# Reading a strand-to-strand interface on an N-acetyltransferase

The target is an N-acetyltransferase from Actinomycetes, an enzyme of the family that moves acetyl groups from acetyl-CoA onto other molecules.

Target sequence: MTDSSADSPAGNSAESPRDPEIRPAVLADVAAVKAVTDAAYGHYIERIGVVPQPMRADHAAEIAAGRVFVTGEPVVGLVVVEACEGHLFLHSIAVHPDAHGQGVGRRLLAFVDAHARALGLPEVRLYTNGKMWENQRLYPRYGYELVERRVDGPYDRLHYRKRLVR

Starting binder, a 74-residue minibinder: MKKEKVTEFVLTLRLIDKETGEVRYKVYRVRFINMPEEEAKKQAELIAEDLVEPEKPNAEAEVTITKVRSDDDD

In silico complex, binder last:
Amino acid sequence: MTDSSADSPAGNSAESPRDPEIRPAVLADVAAVKAVTDAAYGHYIERIGVVPQPMRADHAAEIAAGRVFVTGEPVVGLVVVEACEGHLFLHSIAVHPDAHGQGVGRRLLAFVDAHARALGLPEVRLYTNGKMWENQRLYPRYGYELVERRVDGPYDRLHYRKRLVR
Amino acid sequence: MKKEKVTEFVLTLRLIDKETGEVRYKVYRVRFINMPEEEAKKQAELIAEDLVEPEKPNAEAEVTITKVRSDDDD
């Protein structure tokens, strides 16, 4: 009996047969991390009037520090996280626009929660620019609460936290 | 070493739904770090305008800005 399904009938751009693993990035991923970050954040430049910090980050240094996790082949999504005292800090989340609407962002945020729990950290913290309105609607849907808006020199940031204690 | 000078405002949006007349409130905390209070107040007003603008199609909006903390003595 032949149950070959090597050529899945859902092999087009809309195909999502199984969610790709989220893995630590390696230095060979630097170009892909830059490309996904630039594609995900580039459209904010006009709205916020500056180049978003994730696009200016030293991706190689973040990967070497073990802070970058990627998904997809080719890479279409990523998070940059840092273990801090008492919390996991989410520095950046990026999903290539071509992969929007496929649950990649949801899986990346779920990974962030799982990663924090695996490290024994009771909460996740992040901030986002005050003019990135999509993020302000996104994070509450995933259990983040707005703690405060802080204006410190040129930095206008909305600070969120998600408590994971159970 | 607490050398951050903080001025904090609470922005309270009072929203009256244009169709139903229902009143809702949205409350925001904004902290200004090492910023002169007069400048912080002006920026709080700008933030309040940005918060009100998306509400205008569906609600009459009124904002109250309340200073709740200032680390400046004297």

No binding has been measured for anything described here; the structures and the outcomes alike are computed.

## The site

The site centres on a target strand running from Glu145 to Asp152, flanked by Gln136 and Pro140 on helices and by Tyr144 and Gly153 in loops. It is rich in charge: Glu145, Glu148 and Asp152 are negative, Arg149 and Arg150 positive.

The binder lays its strand 2 alongside this strand. Backbone hydrogen bonds link binder Arg29, Arg31 and Ile33 to target Arg149 and Val151. Binder Arg31 also forms a salt bridge with target Glu148, and binder Glu4, in a loop, forms one with target Arg150. Binder Val30, on strand 2, and Ile47, on helix 1, both rest against target Arg149.

## Strand 2 and helix 1 over Arg149

The first mutant carries Val30Leu on strand 2 and Ile47Glu on helix 1. On this prediction, the pair would make binding weaker, so the starting design remains the running best. There, both residues make greasy contact with target Arg149; with the swaps, the model finds no placement it can trust. Glu47 should attract Arg149, but burying a charge has a price, which may outweigh that attraction. The two swaps are not separated.

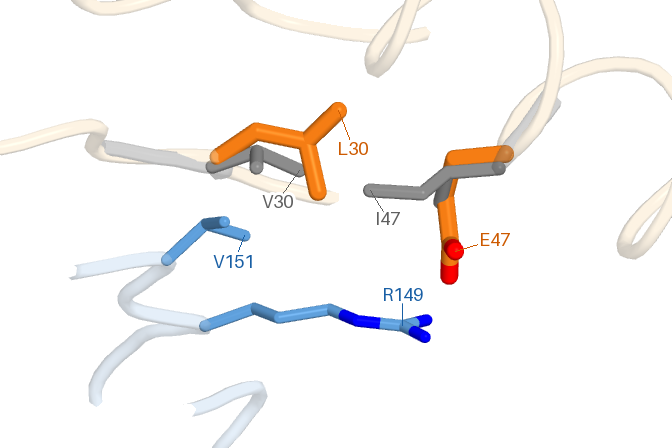
Val30Leu and Ile47Glu laid onto the earlier design's pose, near target Arg149 and Val151, with the old side chains gray, the new ones orange and the target's residues blue. Each close-up shows one of several predicted models, with close polar atoms joined by dashes; the description keeps to bonds found in a majority of the models.

The next mutant carries Tyr28Val on strand 2 and Pro54Val on helix 1. Provided both are present, the binder's hold on the target is predicted to tighten, and this becomes the running best. Neither old residue has a steady contact. Val28 now rests on target Leu146, while Val54 reaches target Trp133 and Gln136 and its backbone hydrogen-bonds to Arg137. The added greasy contact plausibly helps, though the swaps share the credit.

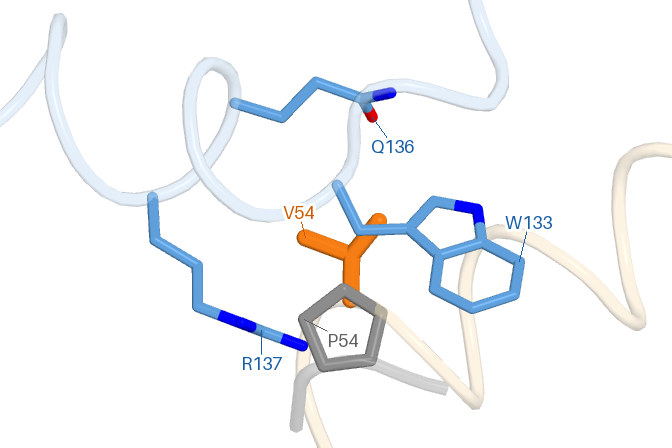
Pro54Val, with the old binder laid onto the new pose, near target Trp133, Gln136 and Arg137.

## The Glu4 loop and its neighbours

Here Glu4Ile, in the loop, joins Asp50Tyr on helix 1. Under these swaps, the affinity of this binder is predicted to move sharply downward, and the running best stands. In it, Glu4 pairs with target Arg150 and Asp50 with target Lys131. Both replacements are uncharged, so neither salt bridge can form, a likely part of the loss. The mutant itself has no dependable modelled pose.

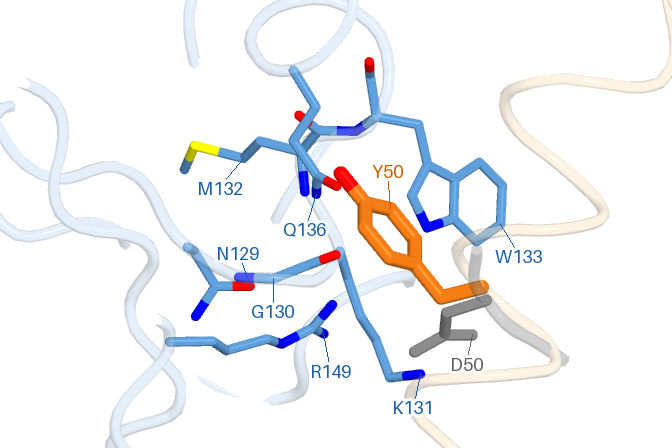
Asp50Tyr laid onto the earlier design's pose, near target Asn129, Gly130, Lys131, Met132, Trp133, Gln136 and Arg149.

Another mutant combines Glu4Lys in the loop with Val28Ala and Arg29Phe on strand 2. On this prediction, the trio would make binding far weaker, and the running best is kept. Lys4 puts a positive charge where Glu4 met target Arg150, so repulsion is a reasonable suspicion. Ala28 is also smaller than the valine resting on target Leu146, and Phe29 replaces a residue whose backbone pairs with Arg149. With no reliable pose, the blame cannot be divided.

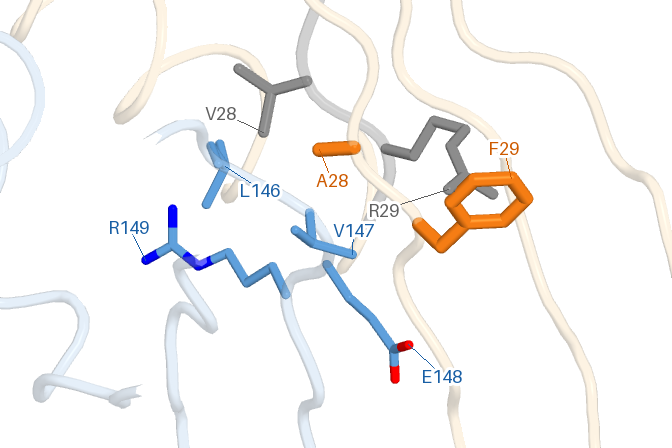
Val28Ala and Arg29Phe near target Leu146, Val147, Glu148 and Arg149.

## Arg31 and the edge of strand 2

This mutant holds Arg31Gln and Ile33Leu on strand 2 and Leu51Lys on helix 1. Provided all three are present, the binder's hold on the target is predicted to loosen greatly; the running best is unchanged. Arg31 there bridges to target Glu148 and pairs through its backbone with Arg149 and Val151. Ile33 touches Arg150 and Asp152, while Leu51 only grazes Gln136 and Arg149. Lys51 would bring positive charge towards Arg149, a possible handicap, but the model gives no firm pose to confirm it.

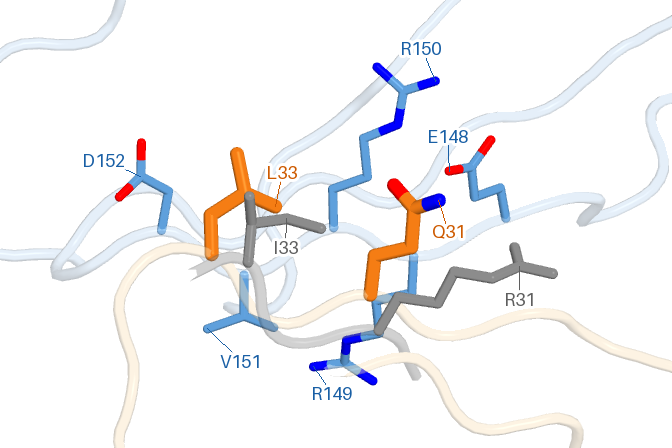
Arg31Gln and Ile33Leu near target Glu148, Arg149, Arg150, Val151 and Asp152.

Next come Arg31Leu on strand 2 and Met35Arg in the loop beyond it. Under these swaps, the affinity of this binder is predicted not to move appreciably, so the running best is retained. Leu31 loses the salt bridge to target Glu148 but rests on Glu148 and Arg150, with its backbone bonds intact. Binder Arg29 picks up a salt bridge to Glu148, which may offset the loss. Residue 35 has only slight contact with the target either way.

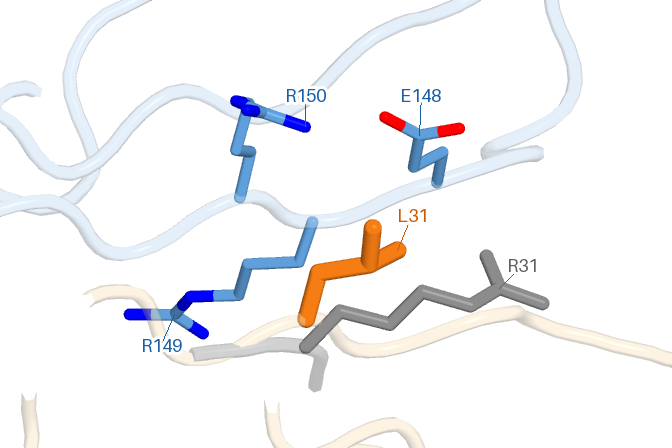
Arg31Leu near target Glu148, Arg149 and Arg150.

## Helix 1 and the far end of the strand

A single swap follows: Glu53Leu on helix 1. On this prediction, it would make binding stronger, and it joins the running best. The credit is its own, yet the contacts do not explain it. Glu53 touches target Trp133 and its backbone hydrogen-bonds to Arg137; Leu53 merely grazes Arg137.

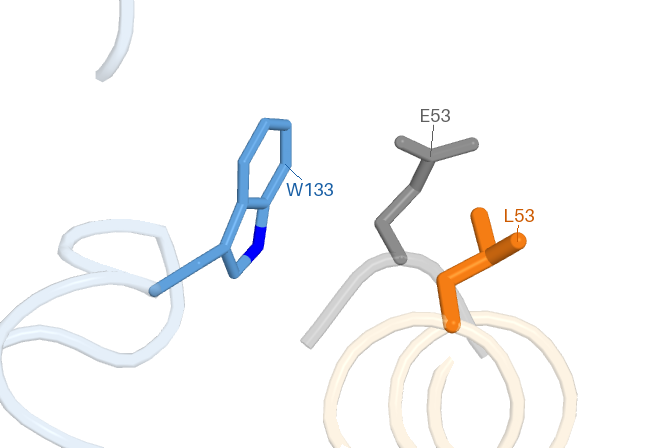
Glu53Leu near target Trp133.

The following mutant has Arg31Met on strand 2 with Ile47Val and Val54Ala on helix 1. Provided these are present, the binder's hold on the target is predicted to loosen, and the running best stays put. Met31 keeps its backbone bonds and rests on target Glu148 without a salt bridge. Val47 scarcely reaches Arg149, and Ala54 loses Trp133, Gln136 and Arg137. The smaller helix side chains cover less of the target, which may contribute.

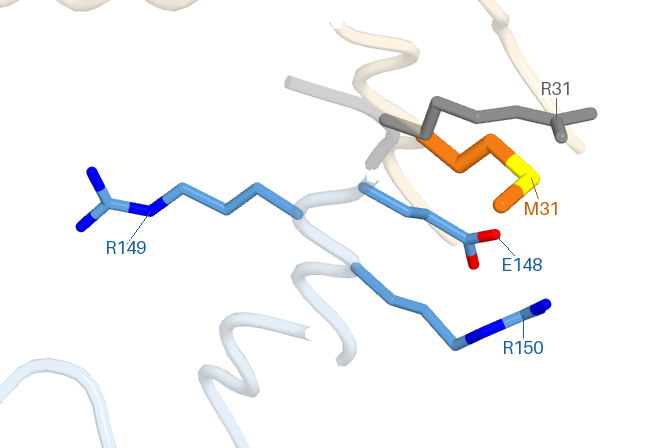
Arg31Met near target Glu148, Arg149 and Arg150.

Now Lys26Ala on strand 2 is paired with Ile47Thr on helix 1. Under these swaps, the affinity of this binder is predicted to move upward, and both are carried forward. Residue 26 has no steady contact before or after. Thr47 trades greasy contact with target Arg149 for a hydrogen bond, a sensible match between a polar side chain and a charged one. Binder Val28 and Met35 gain contact with Val147 and Val151, while Val54 lets go of its own partners. Which swap matters more is unresolved.

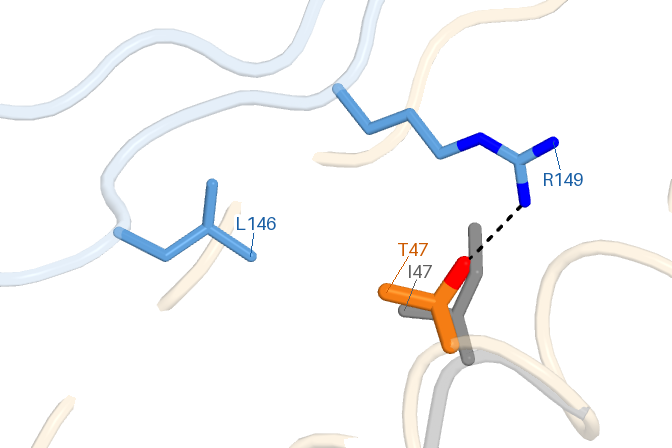
Ile47Thr, with the old binder laid onto the new pose, near target Leu146 and Arg149.

Three swaps arrive together: Met1His at the start of the chain, and Leu53Glu and Glu55Tyr on helix 1. On this prediction, the set would make binding stronger, and it becomes the running best, with position 53 back to its original glutamate. Residues 1 and 53 have no steady contact before or after. Tyr55 gains a hydrogen bond and packing against target Glu145, where the old Glu55 had the same charge as its neighbour. Binder Arg24 also gains a salt bridge to Glu145. These contacts may account for the gain, but no swap is isolated.

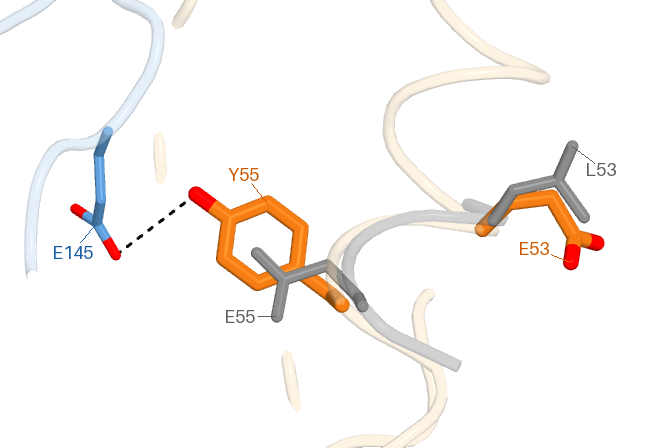
Leu53Glu and Glu55Tyr near target Glu145.

## Positions 30 and 43 around Arg149

This mutant places Val30Asp on strand 2 and Gln43Asp on helix 1. Provided both are present, the binder's hold on the target is predicted to loosen greatly, and the running best remains. Yet both aspartates form salt bridges with target Arg149, in place of Val30's greasy contact and Gln43's hydrogen bond. Contacts elsewhere fall away, at binder Val28, Met35 and Tyr55. The contacts alone do not explain so large a loss; the new salt bridges evidently do not guarantee a gain.

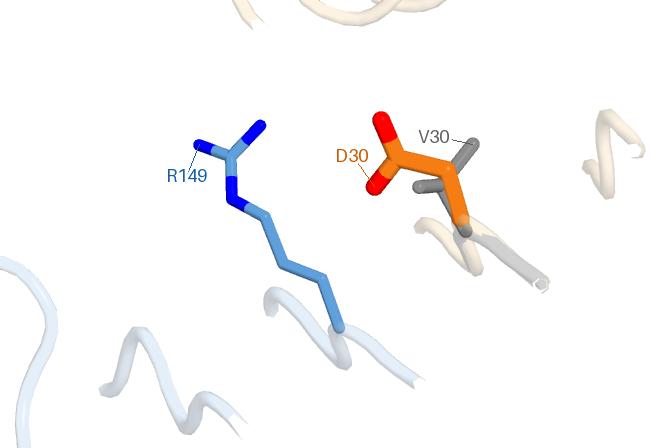
Val30Asp near target Arg149.

Strand 2 next takes Arg29Met, Val30Asp and Arg31Trp side by side. Under these swaps, the affinity of this binder is predicted to move far downward, and the running best is kept. Its Arg29 and Arg31 pair through their backbones with the target strand, and Arg31 bridges to target Glu148. Neither Met29 nor Trp31 can carry a positive charge to that glutamate, which may add to the damage. The mutant has no pose firm enough to show more.

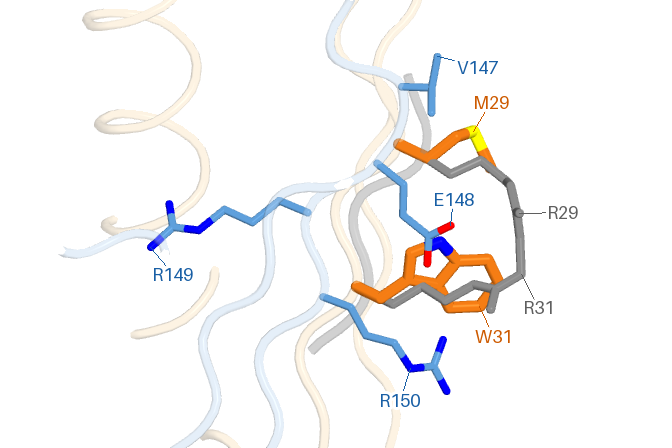
Arg29Met and Arg31Trp near target Val147, Glu148, Arg149 and Arg150.

Another trio has Ala26Met and Val30Leu on strand 2 and Gln43Leu on helix 1. On this prediction, it would make binding stronger, and it becomes the running best. Met26 now rests on target Glu145, which Ala26 did not reach. Leu43 swaps a hydrogen bond with Arg149 for packing, while Leu30 touches Arg149 less than Val30 did. Binder Tyr55 loses its hydrogen bond to Glu145. Larger greasy side chains at 26 and 43 may repay that, though the three are untested apart.

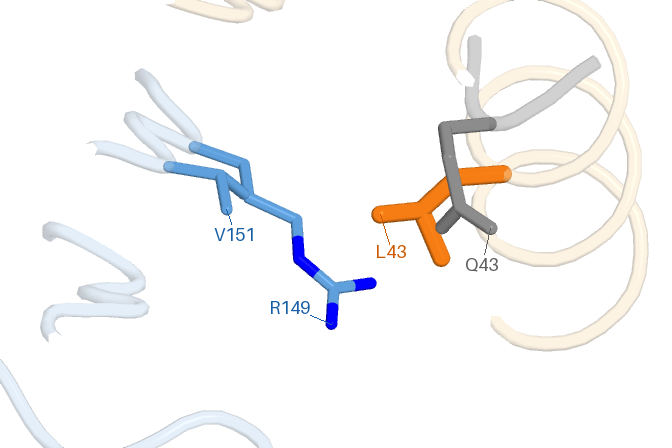
Gln43Leu near target Arg149 and Val151.

## The two arginines facing Glu148

Arg29His and Arg31Tyr change both strand 2 arginines at once. Provided they are present, the binder's hold on the target is predicted to stay about the same, so the running best is not replaced. Both salt bridges to target Glu148 disappear, but the backbone bonds at 29 and 31 survive. Tyr31 rests on Glu148 and Arg150, and binder Leu30 settles on Arg149. These contacts may compensate for the lost charge pairs.

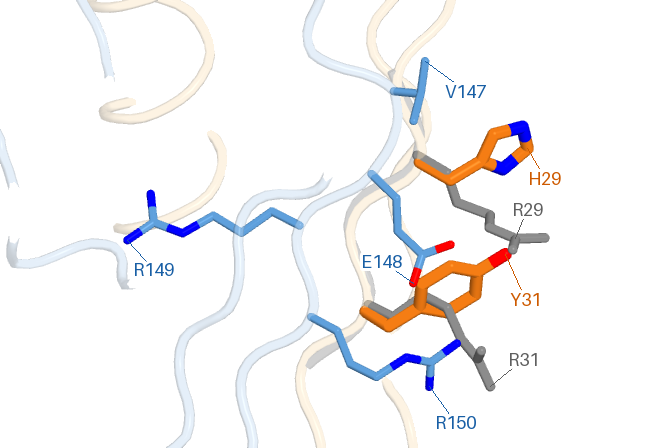
Arg29His and Arg31Tyr near target Val147, Glu148, Arg149 and Arg150.

Next, Arg31Thr on strand 2 accompanies Asp50Met on helix 1. Under these swaps, the affinity of this binder is predicted to show no clear movement, and the running best stands. Thr31 gives up the salt bridge to target Glu148 but also removes a positive charge from beside Arg150, which it now touches. Its backbone bonds persist. Met50 gains contact with Gln136.

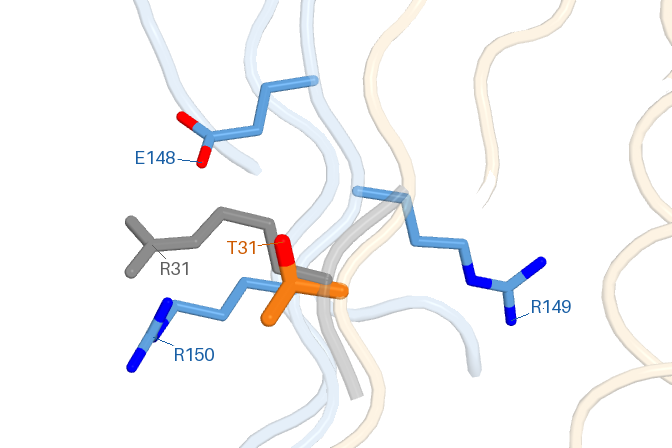
Arg31Thr near target Glu148, Arg149 and Arg150.

Arg31Thr returns, this time with Val27Lys, also on strand 2. On this prediction, the pair would make binding no different in any clear way, and the running best is left as it is. Thr31 behaves as before, losing Glu148 and keeping its backbone bonds. Residue 27 only grazes target Leu146 and Val147 with either side chain, which fits its small effect.

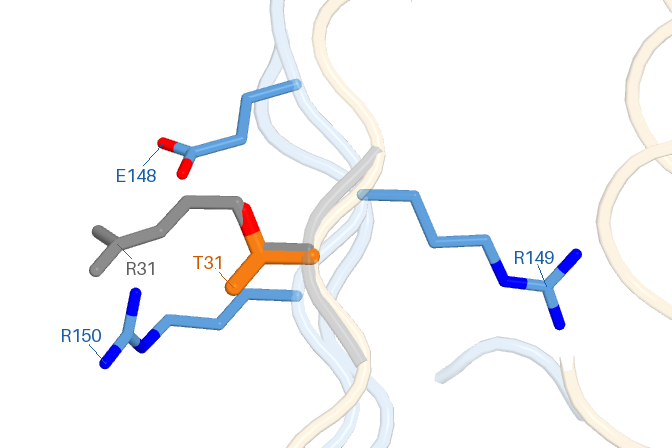
Arg31Thr near target Glu148, Arg149 and Arg150.

## The assembled interface

The overall best is the mutant that brought in Met26, Leu30 and Leu43, built on the earlier accepted swaps. It is predicted to bind far better than the starting design, and its modelled interface is confident.

Final binder: HKKEKVTEFVLTLRLIDKETGEVRYMVVRLRFINMPEEEAKKLAELTAEDLVEVYKPNAEAEVTITKVRSDDDD

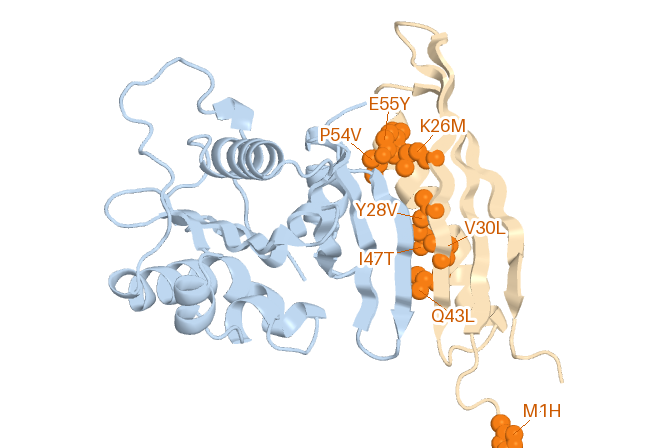
The whole final complex, with the target pale blue, the binder pale orange and the side chains that differ from the start shown as orange spheres.

## What this target wants from a binder

The predictions favor a binder strand that pairs closely with the target's 145–152 strand. Positions 29, 31 and 33 carry that pairing through their backbones. Arginine at 29 and 31 adds salt bridges to target Glu148, but at 31 leucine, threonine and tyrosine come out about even in the company tested, so the charge looks useful rather than essential.

Around target Arg149, the favored helix residues are leucine at 43, for packing, and threonine at 47, for a hydrogen bond. Both were adopted alongside other swaps. Position 30 accepts valine or leucine, while both mutants with aspartate there fare far worse, so an acid facing Arg149 is best avoided even where it seems to form a salt bridge.

Valine at 28 suits the greasy stretch at Leu146 and Val147, and methionine at 26 can cover Glu145. Arg24 suits Glu145 by charge. Glu4 is worth keeping, since both mutants that replace it do much worse, though never with that swap alone. Position 53 gives no simple rule: leucine helps in one background, and glutamate returns within a better set in another.